# Nanobody swaps against an Hpt domain-containing protein

The target is an Hpt domain-containing protein from a Chloroflexota bacterium: MTDPIDAAVFAALVEMTGGEIDFVDELVDTYLEDGRNQLDAMRAAVAAEDDRSLGRAAHSLKSGSLNVGAMGLGELCRALEEAARSGSVPDASERVAAIDAGFDGARRELLAEREHRAPR

Starting nanobody, numbered sequentially along its chain: QVQLVETGGGSVQAGDSLTLSCAASERISLNFELGWYRQVPGKEREPVAALDLLNDKENYADSVEGRFTISRDNAKNTMYLRMSSLKPEDTAVYYCAALRTGRSRPSETYWGQGTQVTVSS

A model of the two together, with the target as the first chain:
Amino acid sequence: MTDPIDAAVFAALVEMTGGEIDFVDELVDTYLEDGRNQLDAMRAAVAAEDDRSLGRAAHSLKSGSLNVGAMGLGELCRALEEAARSGSVPDASERVAAIDAGFDGARRELLAEREHRAPR
Amino acid sequence: QVQLVETGGGSVQAGDSLTLSCAASERISLNFELGWYRQVPGKEREPVAALDLLNDKENYADSVEGRFTISRDNAKNTMYLRMSSLKPEDTAVYYCAALRTGRSRPSETYWGQGTQVTVSS
């Protein structure tokens, strides 16, 4: 079973900020806020049969996901982006639902990691 | 210390296209925003385009929306501004920048030296 967040990739994110955990928390918060917006954009694009908008939303969530270590989610987004670029997105609603579930899993793990660092 | 170097400026005619490049001396951290700014003599430097490195989102000034495209090549530590349908009003010195803004930390900004773009009617 693949963890929603790849620990080595997340550790590399922490190293990139010079170990400044407040910046890591800001990056994670930005990712989670943007990811919610991108999921909303995906749903709207599916409803409008707008493959261009769908592909753009998938691209952005892919980028953020790979940066925080959500590699499985990133792959789902990459596949959706590629399908949208080709002009044929079979099962678009099902693909977005899988991405939504993957995002929820990534969100939960990212927030759990933050809670394990906080004083009790 | 990050150094940024712009290239690709020059003189063109209205309607032409031009691509600016910005090479960074080292990899830019994901907590920076990359951007292109421009300055006409006697006026303040204004934002043109920005790229959020975390989620790859692009933002554009209204005056260039639909005509300019920001992009990057991480392998080359290089950012680009593709400018199409250029107008005389786009004449300016163009600067690339890397801006680190944090809610809990002092901001940090790096600027290039600038490259002149001149658009003749």

All structures and effects on binding here are computed, not measured.

## Asp52 to Arg

The binder's Asp52, in CDR2, has no steady contact with the target. What does Arg do here?

Result: Predicted affinity increases, and this design becomes the reference for the next swap. Arg52 rests against target Thr30 and forms a salt bridge with Asp34, probably replacing charge repulsion with attraction.

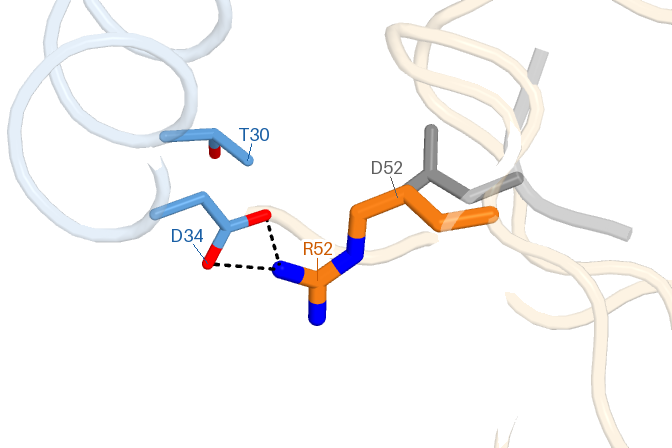
Asp52 to Arg, with the old side chain gray, the new one orange, and target Thr30 and Asp34 blue. Dashes in these pictures mark polar contacts in a single prediction; some don't hold up in repeat predictions, and the text doesn't count them.

## Leu54 to Phe

In CDR2, Leu54 nestles against target Leu27, Thr30 and Tyr31, with a backbone hydrogen bond to Asn67. How does Phe fare?

Result: The swap is predicted to impair binding greatly. The ring reaches target Gly64 and Val68, but both it and binder Arg52 lose Thr30, suggesting that its bulk shifts the loop.

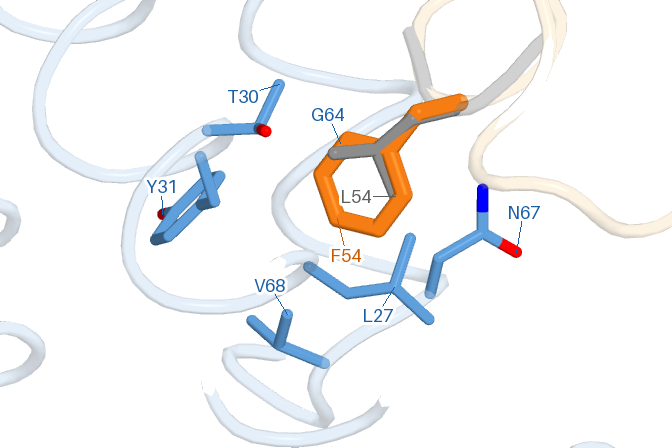
Leu54 to Phe among target Leu27, Thr30, Tyr31, Gly64, Asn67 and Val68.

## Asp56 to Tyr

Asp56 of CDR2 hydrogen-bonds to target His59 and touches Ser63. What if it becomes Tyr?

Result: Predicted affinity decreases sharply. No reliable bound arrangement emerges, though losing the carboxylate that partners His59 is a plausible cause.

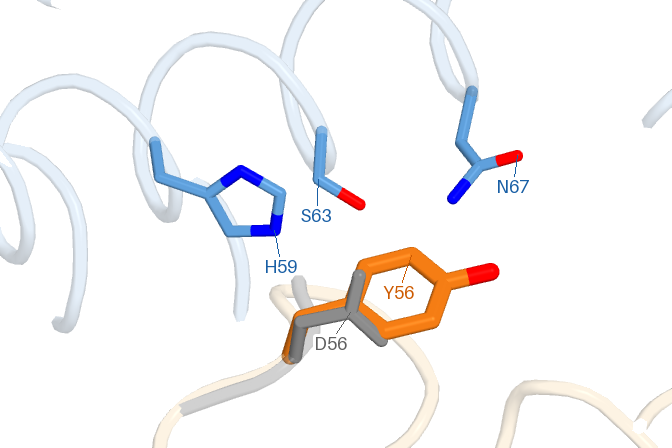
Asp56 to Tyr, overlaid on the reference pose, with target His59, Ser63 and Asn67.

## Arg100 to Glu

CDR3's Arg100 lies against target Phe23 and forms a salt bridge with Glu26. What follows when Glu reverses its charge?

Result: Predicted affinity decreases. Glu100 only grazes Phe23, and binder Lys57 loses its salt bridge to target Asp34. The acidic helix probably repels the new carboxylate.

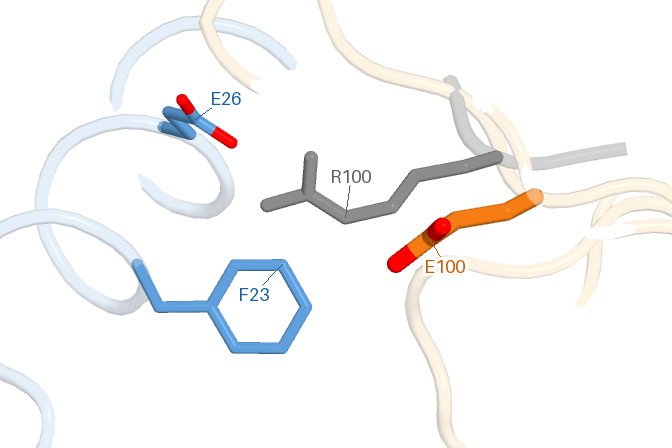
Arg100 to Glu beside target Phe23 and Glu26.

## Asn55 to Gly

Asn55 in CDR2 hydrogen-bonds to target Asp34. What happens with Gly?

Result: A large decrease in affinity is predicted, and the binder's placement is uncertain. Removing the side chain may both sacrifice that bond and loosen the loop.

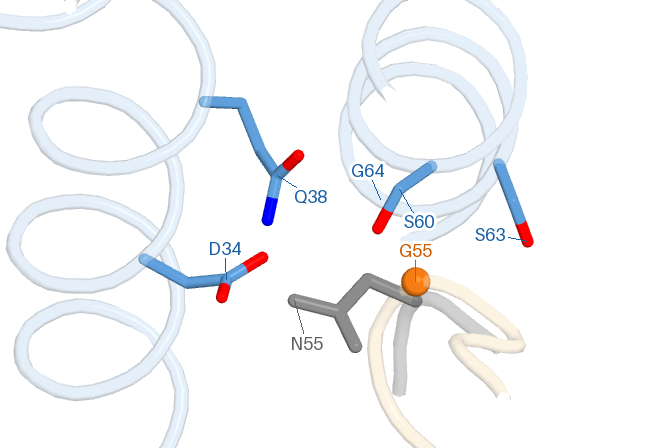
Asn55 to Gly near target Asp34, Gln38 and Ser60.

## Ser104 to Lys

Ser104 in CDR3 meets target Glu26 through backbone and side-chain hydrogen bonds. How does Lys compare?

Result: Predicted affinity is essentially unchanged, so the reference keeps Ser. Lys104 just brushes target Asp25, Glu26 and Asp29, where loose charge attraction may offset the lost bonds.

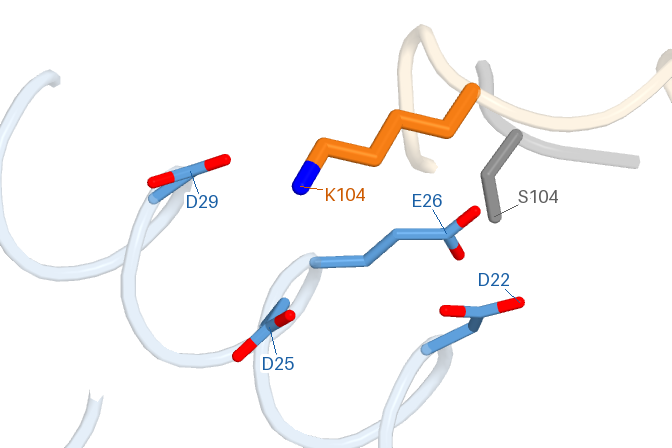
Ser104 to Lys with target Asp22, Asp25, Glu26 and Asp29.

## Leu30 to Met

CDR1's Leu30 leans on target Met16 and Asn67. What does the longer Met do?

Result: It is predicted to impair binding. Met30 keeps both partners and adds target Leu13, so the contacts do not explain the decline.

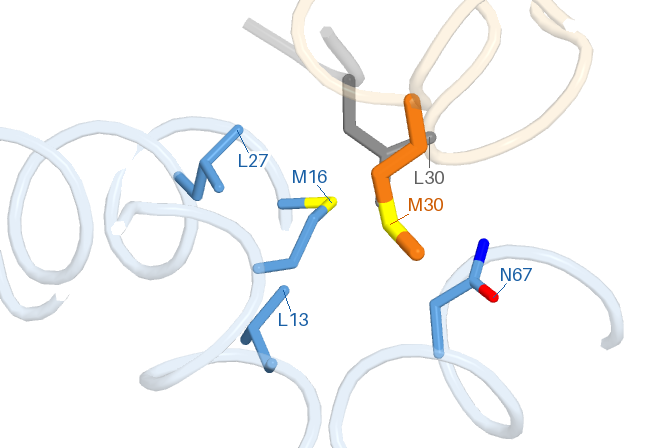
Leu30 to Met with target Leu13, Met16 and Asn67.

## Asn55 to Arg

This round returns to binder Asn55, the hydrogen-bond partner of target Asp34. What does Arg bring?

Result: Predicted affinity falls steeply, with no dependable model of the complex. Despite its complementary charge, Arg may be too long. Together with Gly, it suggests that Asn's size and bonding geometry matter.

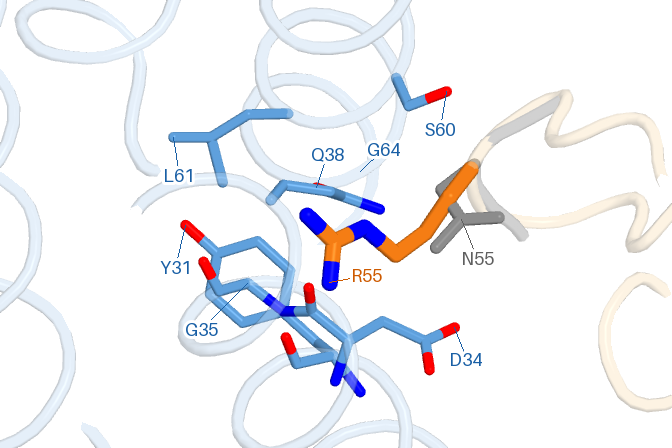
Asn55 to Arg, overlaid on the reference pose, near target Tyr31, Asp34, Gln38 and Ser60.

## Gly102 to Asp

Gly102 in CDR3 makes only glancing contact with target Glu26. What if Asp takes its place?

Result: This is predicted to impair binding severely, leaving the binding geometry unclear. Asp may be repelled by Glu26 or disturb a turn that needs Gly.

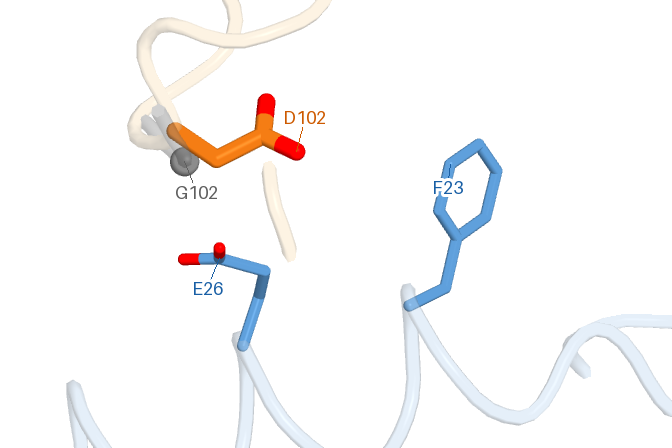
Gly102 to Asp beside target Phe23 and Glu26.

## Leu54 to Met

Binder Leu54 contacts target Leu27, Thr30, Tyr31 and Asn67. How does flexible Met compare?

Result: Predicted affinity decreases. Met keeps those contacts and others appear elsewhere, but binder Asn55 and Lys57 lose their bonds to target Asp34. The altered shape may displace CDR2.

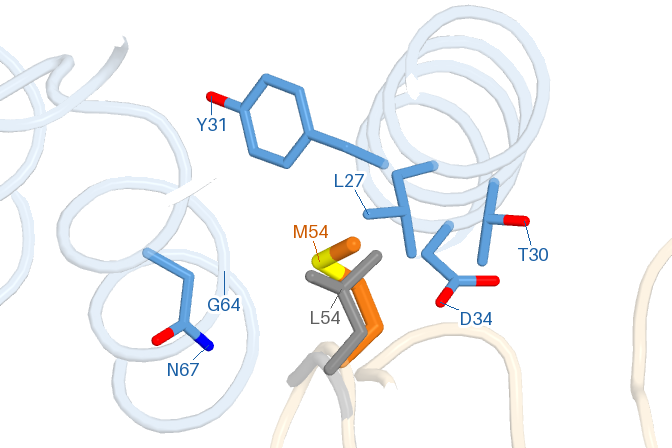
Leu54 to Met among target Leu27, Thr30, Tyr31, Asp34 and Asn67.

## Leu30 to Lys

What happens when binder Leu30, resting on target Met16 and Asn67, becomes Lys?

Result: Predicted affinity drops greatly, and the binder cannot be placed reliably. Burying a charge against this largely nonpolar patch is probably costly.

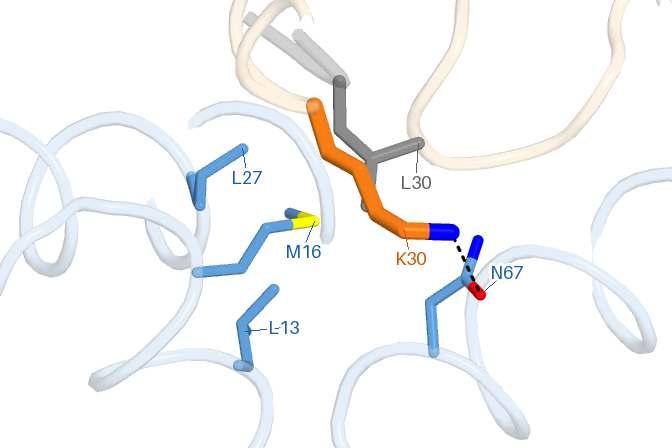
Leu30 to Lys near target Leu13, Met16, Leu27 and Asn67.

## Leu54 to Thr

Binder Leu54 fills the space by target Leu27, Thr30 and Tyr31. What does Thr do there?

Result: The swap is predicted to impair binding heavily, and no trustworthy pose results. Thr is probably too short and polar to cover this surface as Leu does.

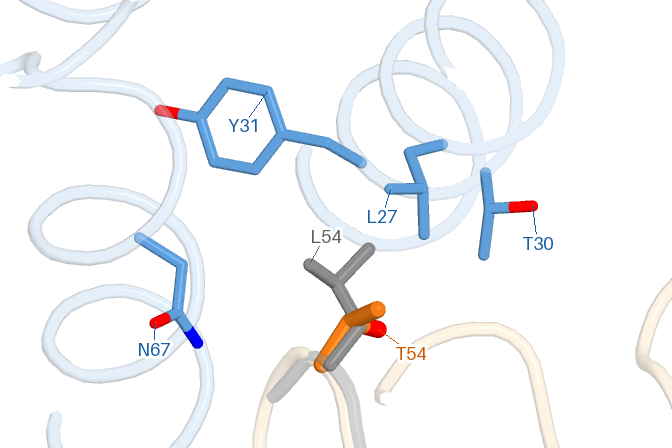
Leu54 to Thr, overlaid on the reference pose, with target Leu27, Thr30, Tyr31 and Asn67.

## Asp56 to Gly

Binder Asp56 engages target His59 and Ser63. What comes of trimming it to Gly?

Result: Predicted affinity decreases greatly, with the docking left in doubt. Since Tyr fares similarly, the position seems to need Asp's polar interaction.

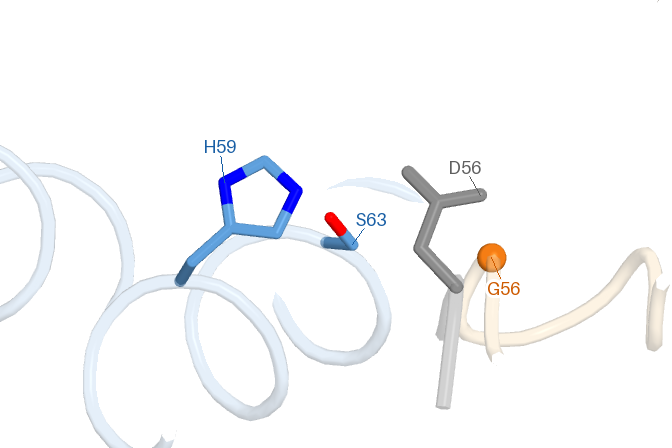
Asp56 to Gly beside target His59 and Ser63.

## Arg105 to Tyr

Arg105 in CDR3 pairs its charge with target Glu20 and lies along Phe23. How does Tyr fare?

Result: Tyr is predicted to impair binding. It merely skims target Asp22 and Glu26, and several contacts elsewhere vanish. Losing the Glu20 salt bridge probably contributes.

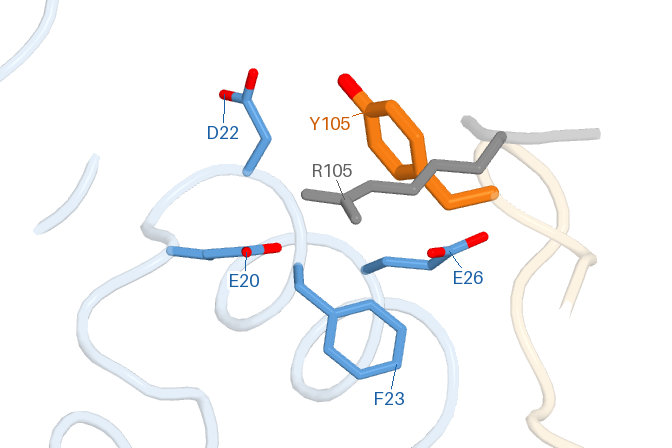
Arg105 to Tyr with target Glu20, Asp22, Phe23 and Glu26.

## Arg103 to Trp

In the reference, CDR3's Arg103 scarcely reaches target Glu26. What does Trp change?

Result: Predicted affinity goes down. Trp103 settles against target Asp29, while binder Lys57 loses its salt bridge to Asp34. A positive charge may suit this acidic surface even without close contact.

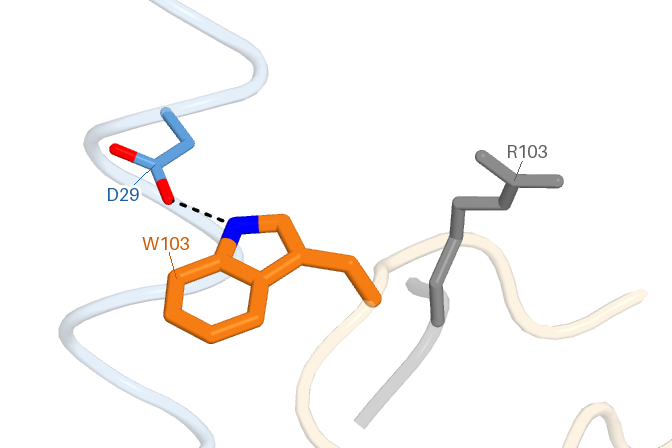
Arg103 to Trp beside target Asp29.

## Leu30 to Phe

Binder Leu30 touches target Met16 and Asn67. What if aromatic Phe replaces it?

Result: A steep loss of affinity is predicted, without a well-defined complex. Taken with Met and Lys, this suggests that Leu's shape matters as well as its nonpolar character.

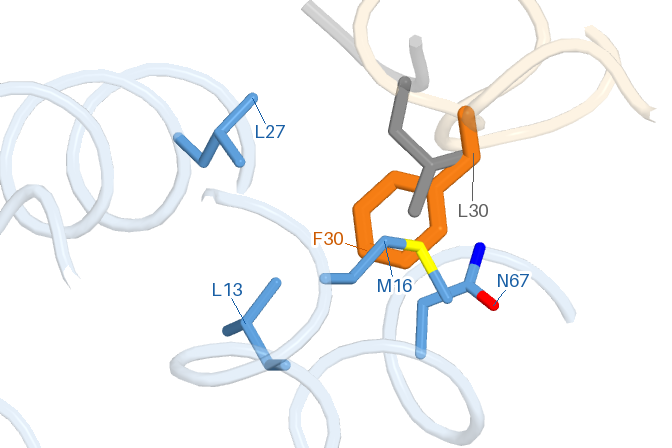
Leu30 to Phe among target Leu13, Met16, Leu27 and Asn67.

## Asn31 to Trp

Asn31 in CDR1 sits against target Phe23 and Leu27. What does Trp do here?

Result: The swap is predicted to improve binding greatly and joins the reference. Trp31 keeps both partners and adds target Met16 and Thr17, while binder Leu30 reaches target Leu13. Covering this hydrophobic patch likely outweighs losses elsewhere, including binder Arg100's salt bridge to Glu26.

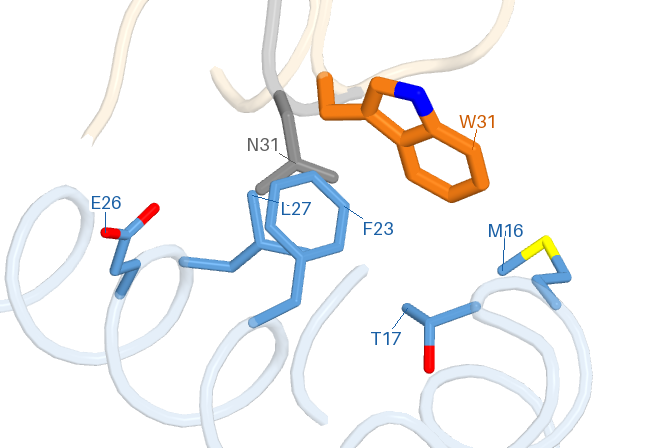
Asn31 to Trp with target Met16, Thr17, Phe23 and Leu27.

## Asp52 to Arg with Asn31 to Trp

The best design carries these two swaps, and its predicted affinity is far above that of the start: QVQLVETGGGSVQAGDSLTLSCAASERISLWFELGWYRQVPGKEREPVAALRLLNDKENYADSVEGRFTISRDNAKNTMYLRMSSLKPEDTAVYYCAALRTGRSRPSETYWGQGTQVTVSS

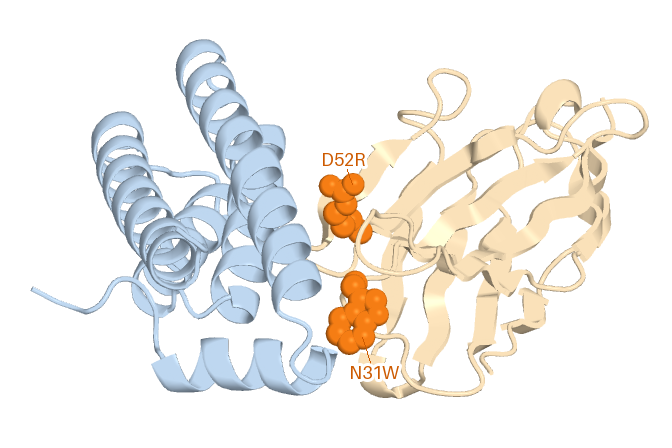
The final complex, with the target pale blue, the binder pale orange, and Trp31 and Arg52 as orange spheres.

## What does this target want from a binder?

The predictions favor a hydrophobic center flanked by polar and positive side chains. In CDR1, that means a large aromatic at 31 over target Met16, Thr17, Phe23 and Leu27, with Leu at 30 beside it.

In CDR2, they favor Leu54 against target Thr30 and Tyr31. Binder Arg52, Asn55 and Lys57 surround target Asp34, and binder Asp56 bonds to target His59.

In CDR3, they favor Arg at 100, 103 and 105, along target Phe23 and the acidic stretch around Glu20 and Glu26. Position 104 accepts either Ser or Lys.

They disfavor acidic residues at binder positions 52, 100 and 102, changes of size or shape at Leu30 and Leu54, and replacing Asn55 or Asp56 with Gly or a bulky residue.